Student: The target is the regulatory protein RecX from a Betaproteobacteria bacterium: MAGRRSHPGPAQHLDAPALKQKAIRLLARRDRSRAEMEHLLAGYCDDGGTLAALLDELQARGWLSEARLAAQLVHSRRSRSSAVRIRHELARRGLEPDVIAESTAGLEETDLTAALALWRRRFGQPAADRAERERQVRFLLNRGFGHGIALKVLRLADEPDDSGSGG

The starting nanobody, numbered sequentially, is: QVQLQESGGGLVQPGGSLRLSCAASGFTLREYIMRWYRQAPGEEREFVAFIVPFYDSTNYADSVKGRFTISRDNGKNTLYLQMNSLKPEDTAVYFCVALLDGGESSWGQGTQVTVSS

Structure prediction before any mutation:
């Protein structure tokens, strides 16, 4: 996307109170990243300093919170996605690297548990043949889980409920 | 201490109406962004409506627009959701939410709304 700068359609610049009211309405609808807010408001204010100061105020007030947005996304995506995929989504939404790191800390260590839960919900039964096994692996890979995690899920799925006794 | 307590849920027939209340304590409700959310069994929480501080500007999810009205009574420090023309699809637990200082959200315990014949 080199050289592309998105603007809303024809902009009517807003004075500071009107700009603040618009920003509050956007945040009231859902949590948003600072980058998204800058993008959505860029066409209504030609003074970057004024826009930055407004967003600082809304962040101090807690109405703009990247930490809260990140927590919501991690929570809602974890049942369907690996840590790597969630981190990429947070980055694509423009969240600050420190926020991404903090909100996803330790998530990789639970990838196996998340992949098992997803597998149980989607399939629930060990693969009956090689073709089905390959399909189950591919499904987990498409959710961003590594090949090692996917194979481990399928191995655990083949074990009896008393997984330590099969020796 | 901040608390939100919903009430007014219940069983209603399709086409009926209910008014949900959310009593707030520990903060002045009119000074904060307030939202209603709902969660149907097995679903993620869904935005329903918001009201912003001071000017009572509101907005609604498309699925409820024209049927639901969010409002507040600043004298009683209470948020309302008037729900008209209820449909089975509106069956859910409804939550009142406040966006507090410091990025904190406060949630009520929820009130069940069931729409069935």
């Amino acid at each position: 996307m080199a050289g592309r700068r998105s603007h809303p359609g024809p902009a009517q610049h807003l004075d500071a109170p009107a700009l603040k009211q618009k920003a509050i309405r956007l945040l009231a609808r859902r949590d948003r990243s600072r980058a998204e807010m800058e993008h959505l408001l860029a066409g209504y204010c030609d003074d970057g300093g004024t826009l930055a100061a407004l967003l600082d105020e809304l962040q101090a007030r807690g109405w703009l919170s990247e930490a809260r947005l990140a927590a919501q996304l991690v929570h809602s995506r974890r049942s369907r996605s690996s840590a790597v995929r969630i981190r990429h989504e947070l980055a694509r939404r423009g969240l600050e690297p420190d926020v991404i790191a903090e909100s996803t800390a330790g998530l990789e260590e639970t990838d196996l548990t998340a992949a098992l839960a997803l597998w149980r919900r989607r399939f629930g039964q060990p693969a009956a043949d090689r073709a089905e096994r390959e399909r189950q692996v591919r499904f987990l890979l498409n959710r961003g889980f590594g090949h090692g995690i996917a194979l481990k899920v399928l191995r655990l799925a083949d074990e009896p409920d008393d997984s330590g006794s099969g020796g | 201490q901040v608390q939100l307590q919903e009430s007014g849920g219940g069983l209603v027939q399709p086409g009926g109406s209910l008014r949900l209340s959310c009593a707030a304590s520990g903060f002045t409700l009119r000074e904060y962004i307030m939202r209603w959310y709902r969660q149907a069994p097995g679903e993620e929480r869904e935005f329903v409506a918001f009201i912003v501080p001071f000017y009572d500007s509101t907005n609604y999810a498309d699925s409820v627009k024209g049927r639901f009205t969010i409002s507040r009574d600043n004298g009683k420090n209470t948020l309302y959701l008037q729900m008209n023309s209820l449909k089975p699809e509106d069956t859910a637990v409804y939550f009142c939410v406040a966006l507090l200082d410091g990025g904190e959200s406060s949630w009520g315990q929820g009130t069940q709304v069931t729409v069935s014949s």

Tutor: All structures and binding effects here are computed, not measured.

Student: Binder Thr58 in CDR2 grazes target Arg25, and Leu100 in CDR3 grazes target Arg61 and Gly62. Would p.Thr58Ser+p.Leu100Gly impair recognition?

Tutor: No, predicted recognition improves, and this mutant becomes the baseline. The light contacts persist, while binder Asn59 loses its hydrogen bond to target Arg29, so the contacts don't explain the gain.

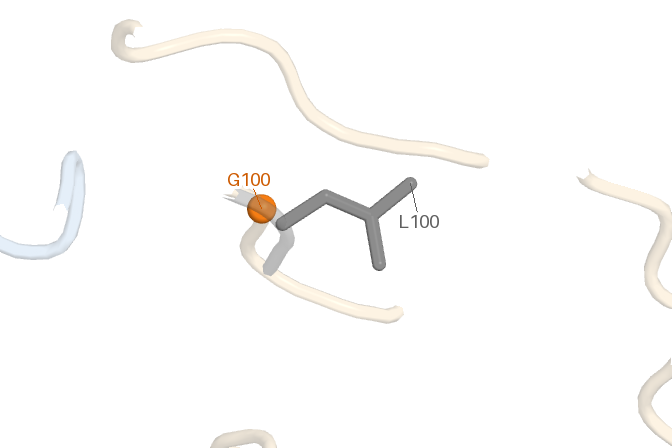
The p.Leu100Gly site, with no target residue near enough to draw; close-ups show old side chains gray, new ones orange and target residues blue. These views use one predicted model apiece and draw its polar contacts as dashes; the text goes by what most predictions agree on, which may be fewer bonds.

Student: Arg35 in CDR1 hydrogen-bonds to the target's Leu27 and Ala28 backbone, rests on its Arg30 and forms a salt bridge with its Asp31. Which way does p.Arg35Trp shift affinity?

Tutor: Downward; predicted affinity drops sharply, and no reliable binding position emerges. A rigid, neutral indole probably cannot replace arginine's several hydrogen-bond donors and positive charge.

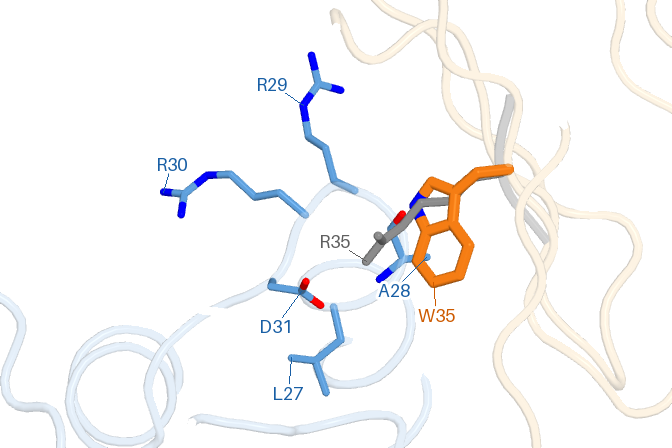
p.Arg35Trp overlaid on the earlier pose, beside target Leu27 through Asp31.

Student: Val52 in CDR2 sits against target Ile24. Where does binding move with p.Val52Thr?

Tutor: Upward, in the prediction, making this the baseline. Thr52 contacts both Ile24 and Arg25 of the target helix. It keeps valine's branched shape but adds a hydroxyl, which may suit this partly greasy, partly charged spot.

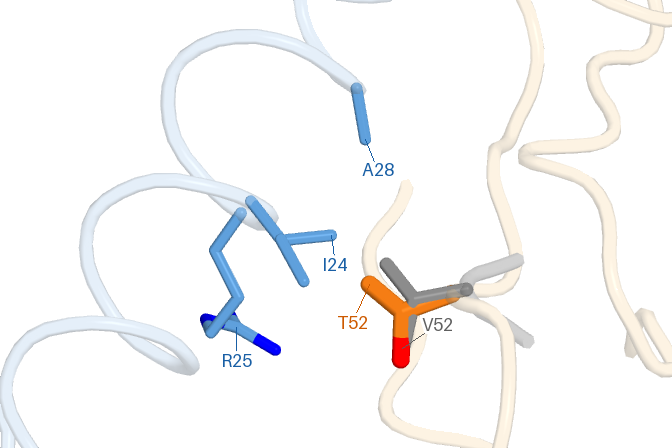
p.Val52Thr with target Ile24, Arg25 and Ala28.

Student: Ile33 in CDR1 nestles against target Ile24, Ala28 and Trp63. Leu99 in CDR3 touches target Arg68, and its backbone hydrogen-bonds to Trp63. Does p.Ile33Val+p.Leu99Ile make the binder stickier?

Tutor: No, it is predicted to be far less sticky, with no dependable placement. Valine may underfill the hydrophobic patch, or isoleucine's branching may disturb CDR3.

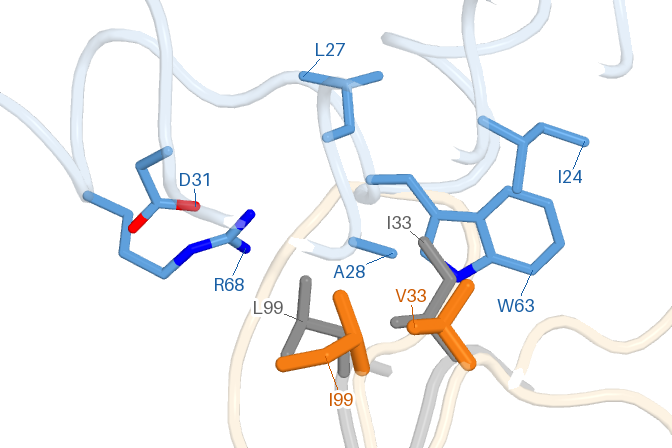
p.Ile33Val+p.Leu99Ile overlaid on the earlier pose, near target Ile24, Ala28, Trp63 and Arg68.

Student: Asp101 in CDR3 forms a salt bridge with target Arg61. What's the outcome of p.Asp101Tyr?

Tutor: No meaningful shift is predicted, so the baseline stays. Tyr101 finds no lasting contact, suggesting the bridge adds little, as is common when water competes for both charges.

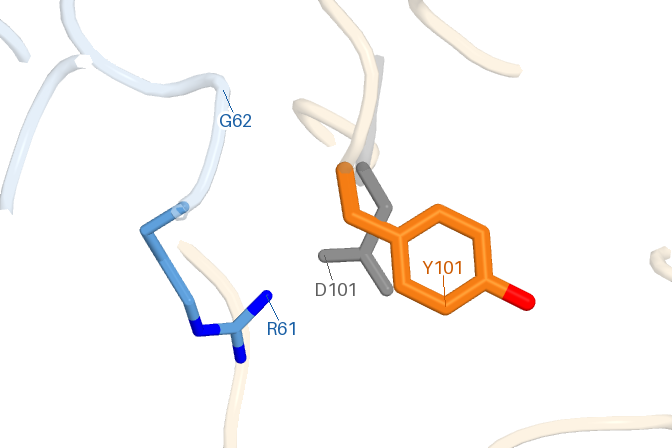
p.Asp101Tyr with target Arg61 and Gly62.

Student: In CDR2, Tyr55 leans on target Gln21 and Ser58 brushes target Arg25. Would p.Tyr55Lys+p.Ser58Thr be a gain or a loss?

Tutor: A predicted loss. Thr58 makes a backbone hydrogen bond to Arg25, but Lys55 hardly reaches Gln21. Losing the ring, or adding positive charge near a basic helix, could be responsible, though Thr58 may contribute.

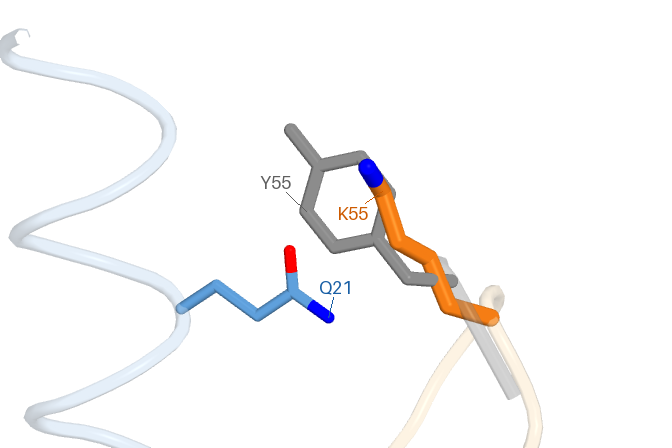
p.Tyr55Lys beside target Gln21.

Student: Binder Arg35 hydrogen-bonds to the target's Leu27 and Ala28 backbone, and Ser105 in CDR3 skims target Arg68. I claim p.Arg35Gly+p.Ser105Met would impair recognition. True?

Tutor: True, predicted recognition suffers badly, with no convincing arrangement of the complex. Glycine cannot supply those side-chain hydrogen bonds, which fits the tryptophan result, although Met105 isn't tested alone.

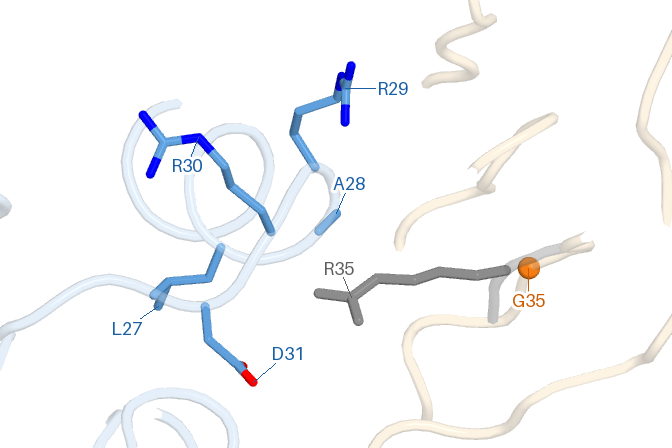
p.Arg35Gly overlaid on the earlier pose, beside target Leu27 through Asp31.

Student: Glu104 in CDR3 only brushes target Arg68. Predict how p.Glu104Asp shifts affinity.

Tutor: Neither way; affinity is expected to stay about the same, and the swap isn't kept. Asp104 brushes Arg68 too, so the acid's length seems unimportant.

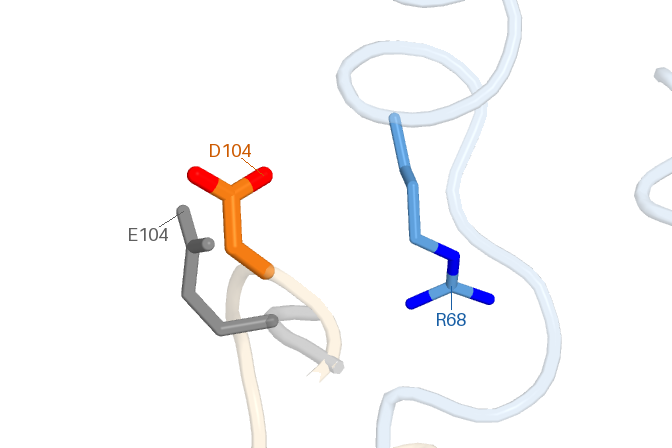
p.Glu104Asp beside target Arg68.

Student: Phe50 in CDR2 lies across target Arg25, Ala28 and Arg29, while the Gly103 backbone in CDR3 hydrogen-bonds to target Arg68. Which direction does binding take with p.Phe50Ile+p.Gly103Pro?

Tutor: Steeply downward in the model, which finds no trustworthy fit. Isoleucine lacks the flat ring and proline restricts the backbone, so either could be responsible.

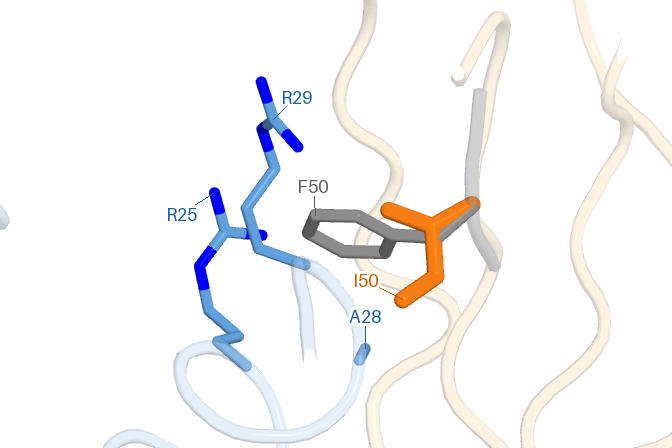
p.Phe50Ile overlaid on the earlier pose, with target Arg25, Ala28 and Arg29.

Student: Glu31 in CDR1 has a backbone hydrogen bond to target Arg61, and Phe54 in CDR2 has no consistent contact. Is p.Glu31Asp+p.Phe54Leu stickier?

Tutor: Yes, it is predicted to be stickier and becomes the baseline. Binder Asp31 makes a backbone hydrogen bond to target Trp63, and Leu54 settles against that tryptophan. Binder Tyr55 reaches target Ile24, while Asp101 and Gly103 gain backbone bonds to target Arg61 and Ser65, respectively. Binder Ile33 leaves Ile24, and Leu99 loses its bond to Trp63. The pair may improve the fit around Trp63, but neither swap can be credited alone.

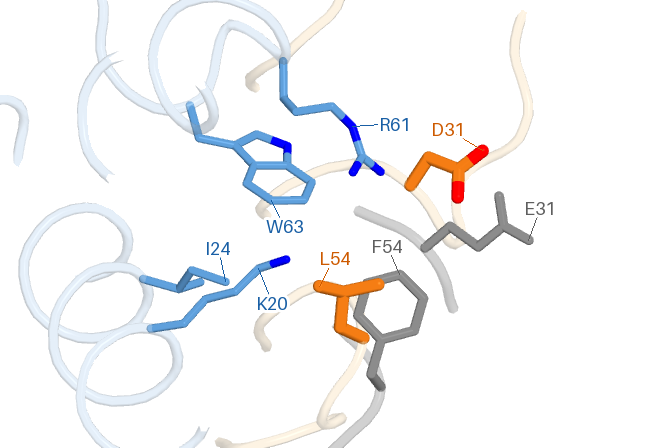
p.Glu31Asp+p.Phe54Leu with target Lys20, Ile24, Arg61 and Trp63.

Student: Binder Asp31 has that backbone bond to target Trp63, and Ile33 now touches target Leu27, Ala28 and Trp63. What comes of p.Asp31Ser+p.Ile33Thr?

Tutor: A large predicted reduction, leaving the binding position uncertain. Serine could in principle keep a backbone bond, so a smaller, polar residue at 33 facing a hydrophobic patch is the likelier cause.

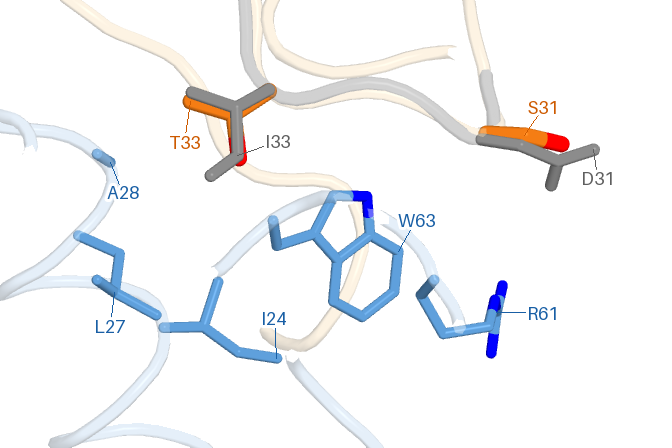
p.Asp31Ser+p.Ile33Thr overlaid on the earlier pose, near target Leu27, Ala28, Arg61 and Trp63.

Student: Binder Phe50 covers target Arg25, Ala28 and Arg29. Is p.Phe50Leu a gain or a loss?

Tutor: A heavy predicted loss, with no reliable docking. Hydrophobicity alone seems insufficient: a flat ring can lie over the small alanine and against both arginines.

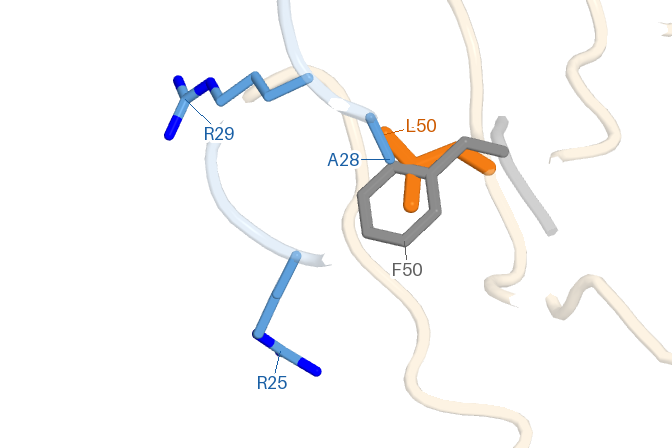
p.Phe50Leu with target Arg25, Ala28 and Arg29.

Student: Binder Ser58 now has a backbone hydrogen bond to target Arg25, and Gly100 skims target Arg61, Gly62, Trp63 and Arg68. True or false: p.Ser58Thr+p.Gly100Leu would impair recognition?

Tutor: True, severely, by prediction. Thr58 keeps the bond, while Leu100 skims only Arg61 and Gly62. Binder Asp31 switches its bond from Trp63 to Arg61, Ile33 trades target Leu27 for Ile24, Arg35 leaves target Arg30, and Asp101 regains its salt bridge. This drift toward the starting contacts suggests the smaller residues allow a better seating.

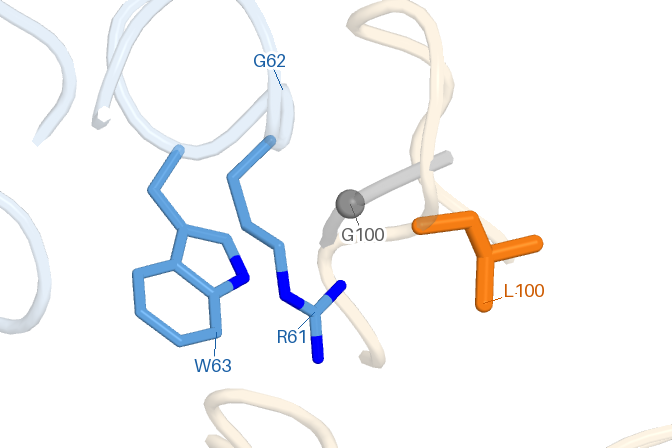
p.Gly100Leu with target Arg61, Gly62 and Trp63.

Student: In CDR2, Pro53 touches target Ile24 and Trp63, and Ser57 rests on and hydrogen-bonds to target Arg25. How does p.Pro53Val+p.Ser57Ile shift affinity?

Tutor: Downward; affinity likely plunges, and the placement becomes unreliable. The pair removes a loop-stiffening ring and a hydrogen-bonding hydroxyl, and either may matter.

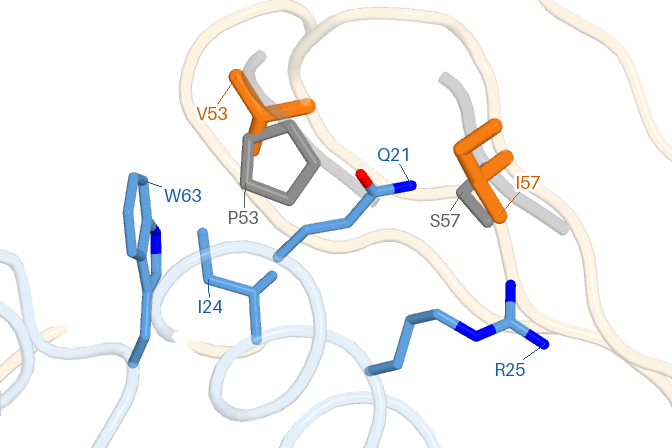
p.Pro53Val+p.Ser57Ile overlaid on the earlier pose, near target Gln21, Ile24, Arg25 and Trp63.

Student: Binder Phe50 still spans target Arg25, Ala28 and Arg29. Which way does binding go with p.Phe50Pro?

Tutor: Downward, the prediction says. Pro50 touches only Ala28. Binder Asn59 picks up target Arg29, and Arg35 bridges to target Asp31, but binder Asp31, Ile33 and Thr52 lose target Trp63, Leu27 and Arg25, respectively. The ring again seems to matter, though why proline costs less than leucine is unclear.

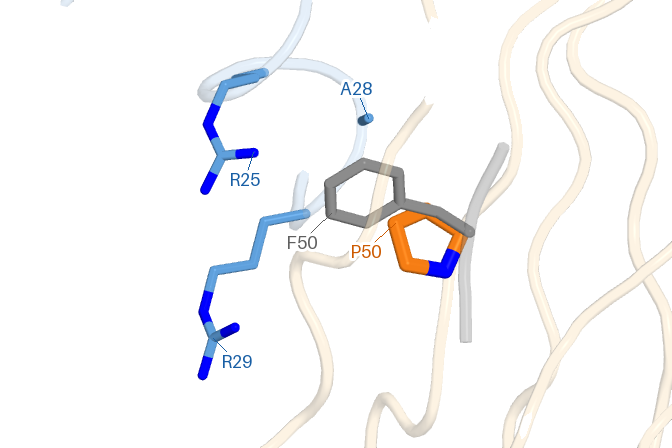
p.Phe50Pro with target Arg25, Ala28 and Arg29.

Student: Binder Leu99 rests on target Arg68, and Asp101 pairs backbone to backbone with target Arg61. Does p.Leu99Met+p.Asp101Gly make it stickier?

Tutor: No, less sticky, as modelled. Gly101 keeps the backbone bond, but Met99 only brushes target Leu27, Asp31, Trp63 and Arg68, and binder Gly103 loses its bond to target Ser65. Looser packing or a floppier CDR3 could explain it.

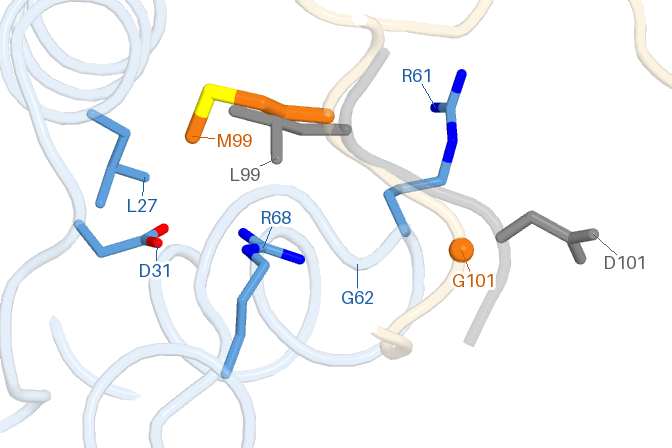
p.Leu99Met+p.Asp101Gly near target Leu27, Asp31, Arg61 and Arg68.

Student: Binder Tyr55 contacts target Gln21 and Ile24, and the Gly103 backbone bonds to target Ser65 and Arg68. What results from p.Tyr55Leu+p.Gly103Trp?

Tutor: A predicted reduction. Leu55 keeps only Gln21, and Trp103 only the Arg68 bond. Binder Glu104 settles on Arg68 but also nears the like-charged target Asp31. Lost contacts and repulsion may both contribute.

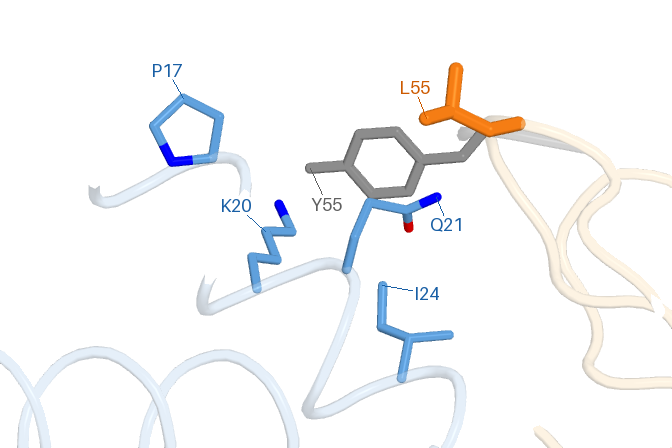
p.Tyr55Leu with target Pro17, Lys20, Gln21 and Ile24.

Student: Binder Ile33 meets target Leu27, Ala28 and Trp63, and Pro53 meets target Ile24 and Trp63. Would p.Ile33Tyr+p.Pro53Tyr be a gain or a loss?

Tutor: A large predicted loss, without a credible binding position. Two bulky rings probably overcrowd the space around Trp63.

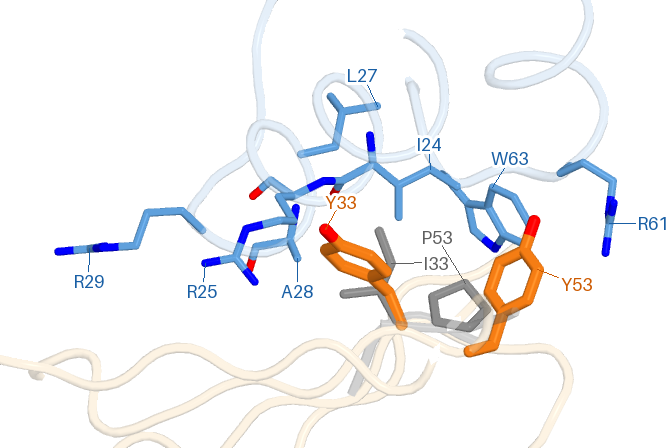
p.Ile33Tyr+p.Pro53Tyr overlaid on the earlier pose, near target Ile24, Leu27, Ala28 and Trp63.

Student: Which design is best overall?

Tutor: The one carrying p.Glu31Asp+p.Val52Thr+p.Phe54Leu+p.Thr58Ser+p.Leu100Gly. It is predicted to bind far better than the start, with moderate confidence in its interface: QVQLQESGGGLVQPGGSLRLSCAASGFTLRDYIMRWYRQAPGEEREFVAFITPLYDSSNYADSVKGRFTISRDNGKNTLYLQMNSLKPEDTAVYFCVALGDGGESSWGQGTQVTVSS

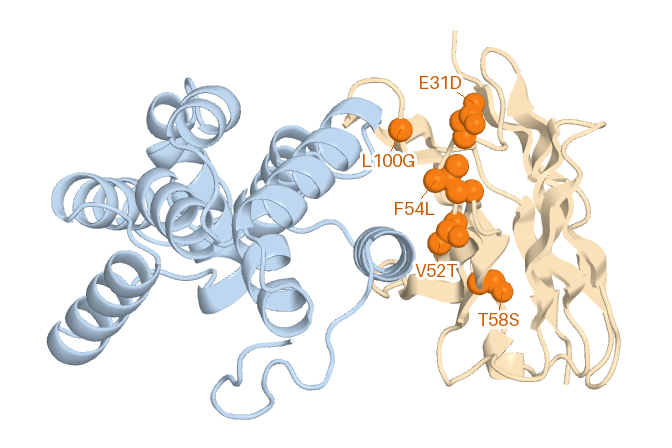
The final complex, with the target pale blue, the binder pale orange and changed side chains as orange spheres.

Student: What does this target want from a binder?

Tutor: The predictions favor close coverage of the target's helix from Gln21 to Arg29 and of its Trp63. Single swaps give the clearest support: binder Arg35 to hydrogen-bond with the Leu27 and Ala28 backbone, Phe50 to span Arg25, Ala28 and Arg29, and Thr52 beside Ile24 and Arg25.

Paired swaps more tentatively favor binder Ile33, Pro53 and Leu54 as moderately sized hydrophobic residues around target Trp63, with Asp31 bonding to it through the backbone. They also favor Tyr55, Ser57 and Ser58 along the helix, Leu99 against target Arg68, and glycines at 100 and 103 in CDR3.

The predictions argue against replacing binder Arg35 or Phe50, resizing residue 33, or adding bulk at those glycines. They also caution against chasing salt bridges on this arginine-rich surface, since the one from binder Asp101 appears dispensable.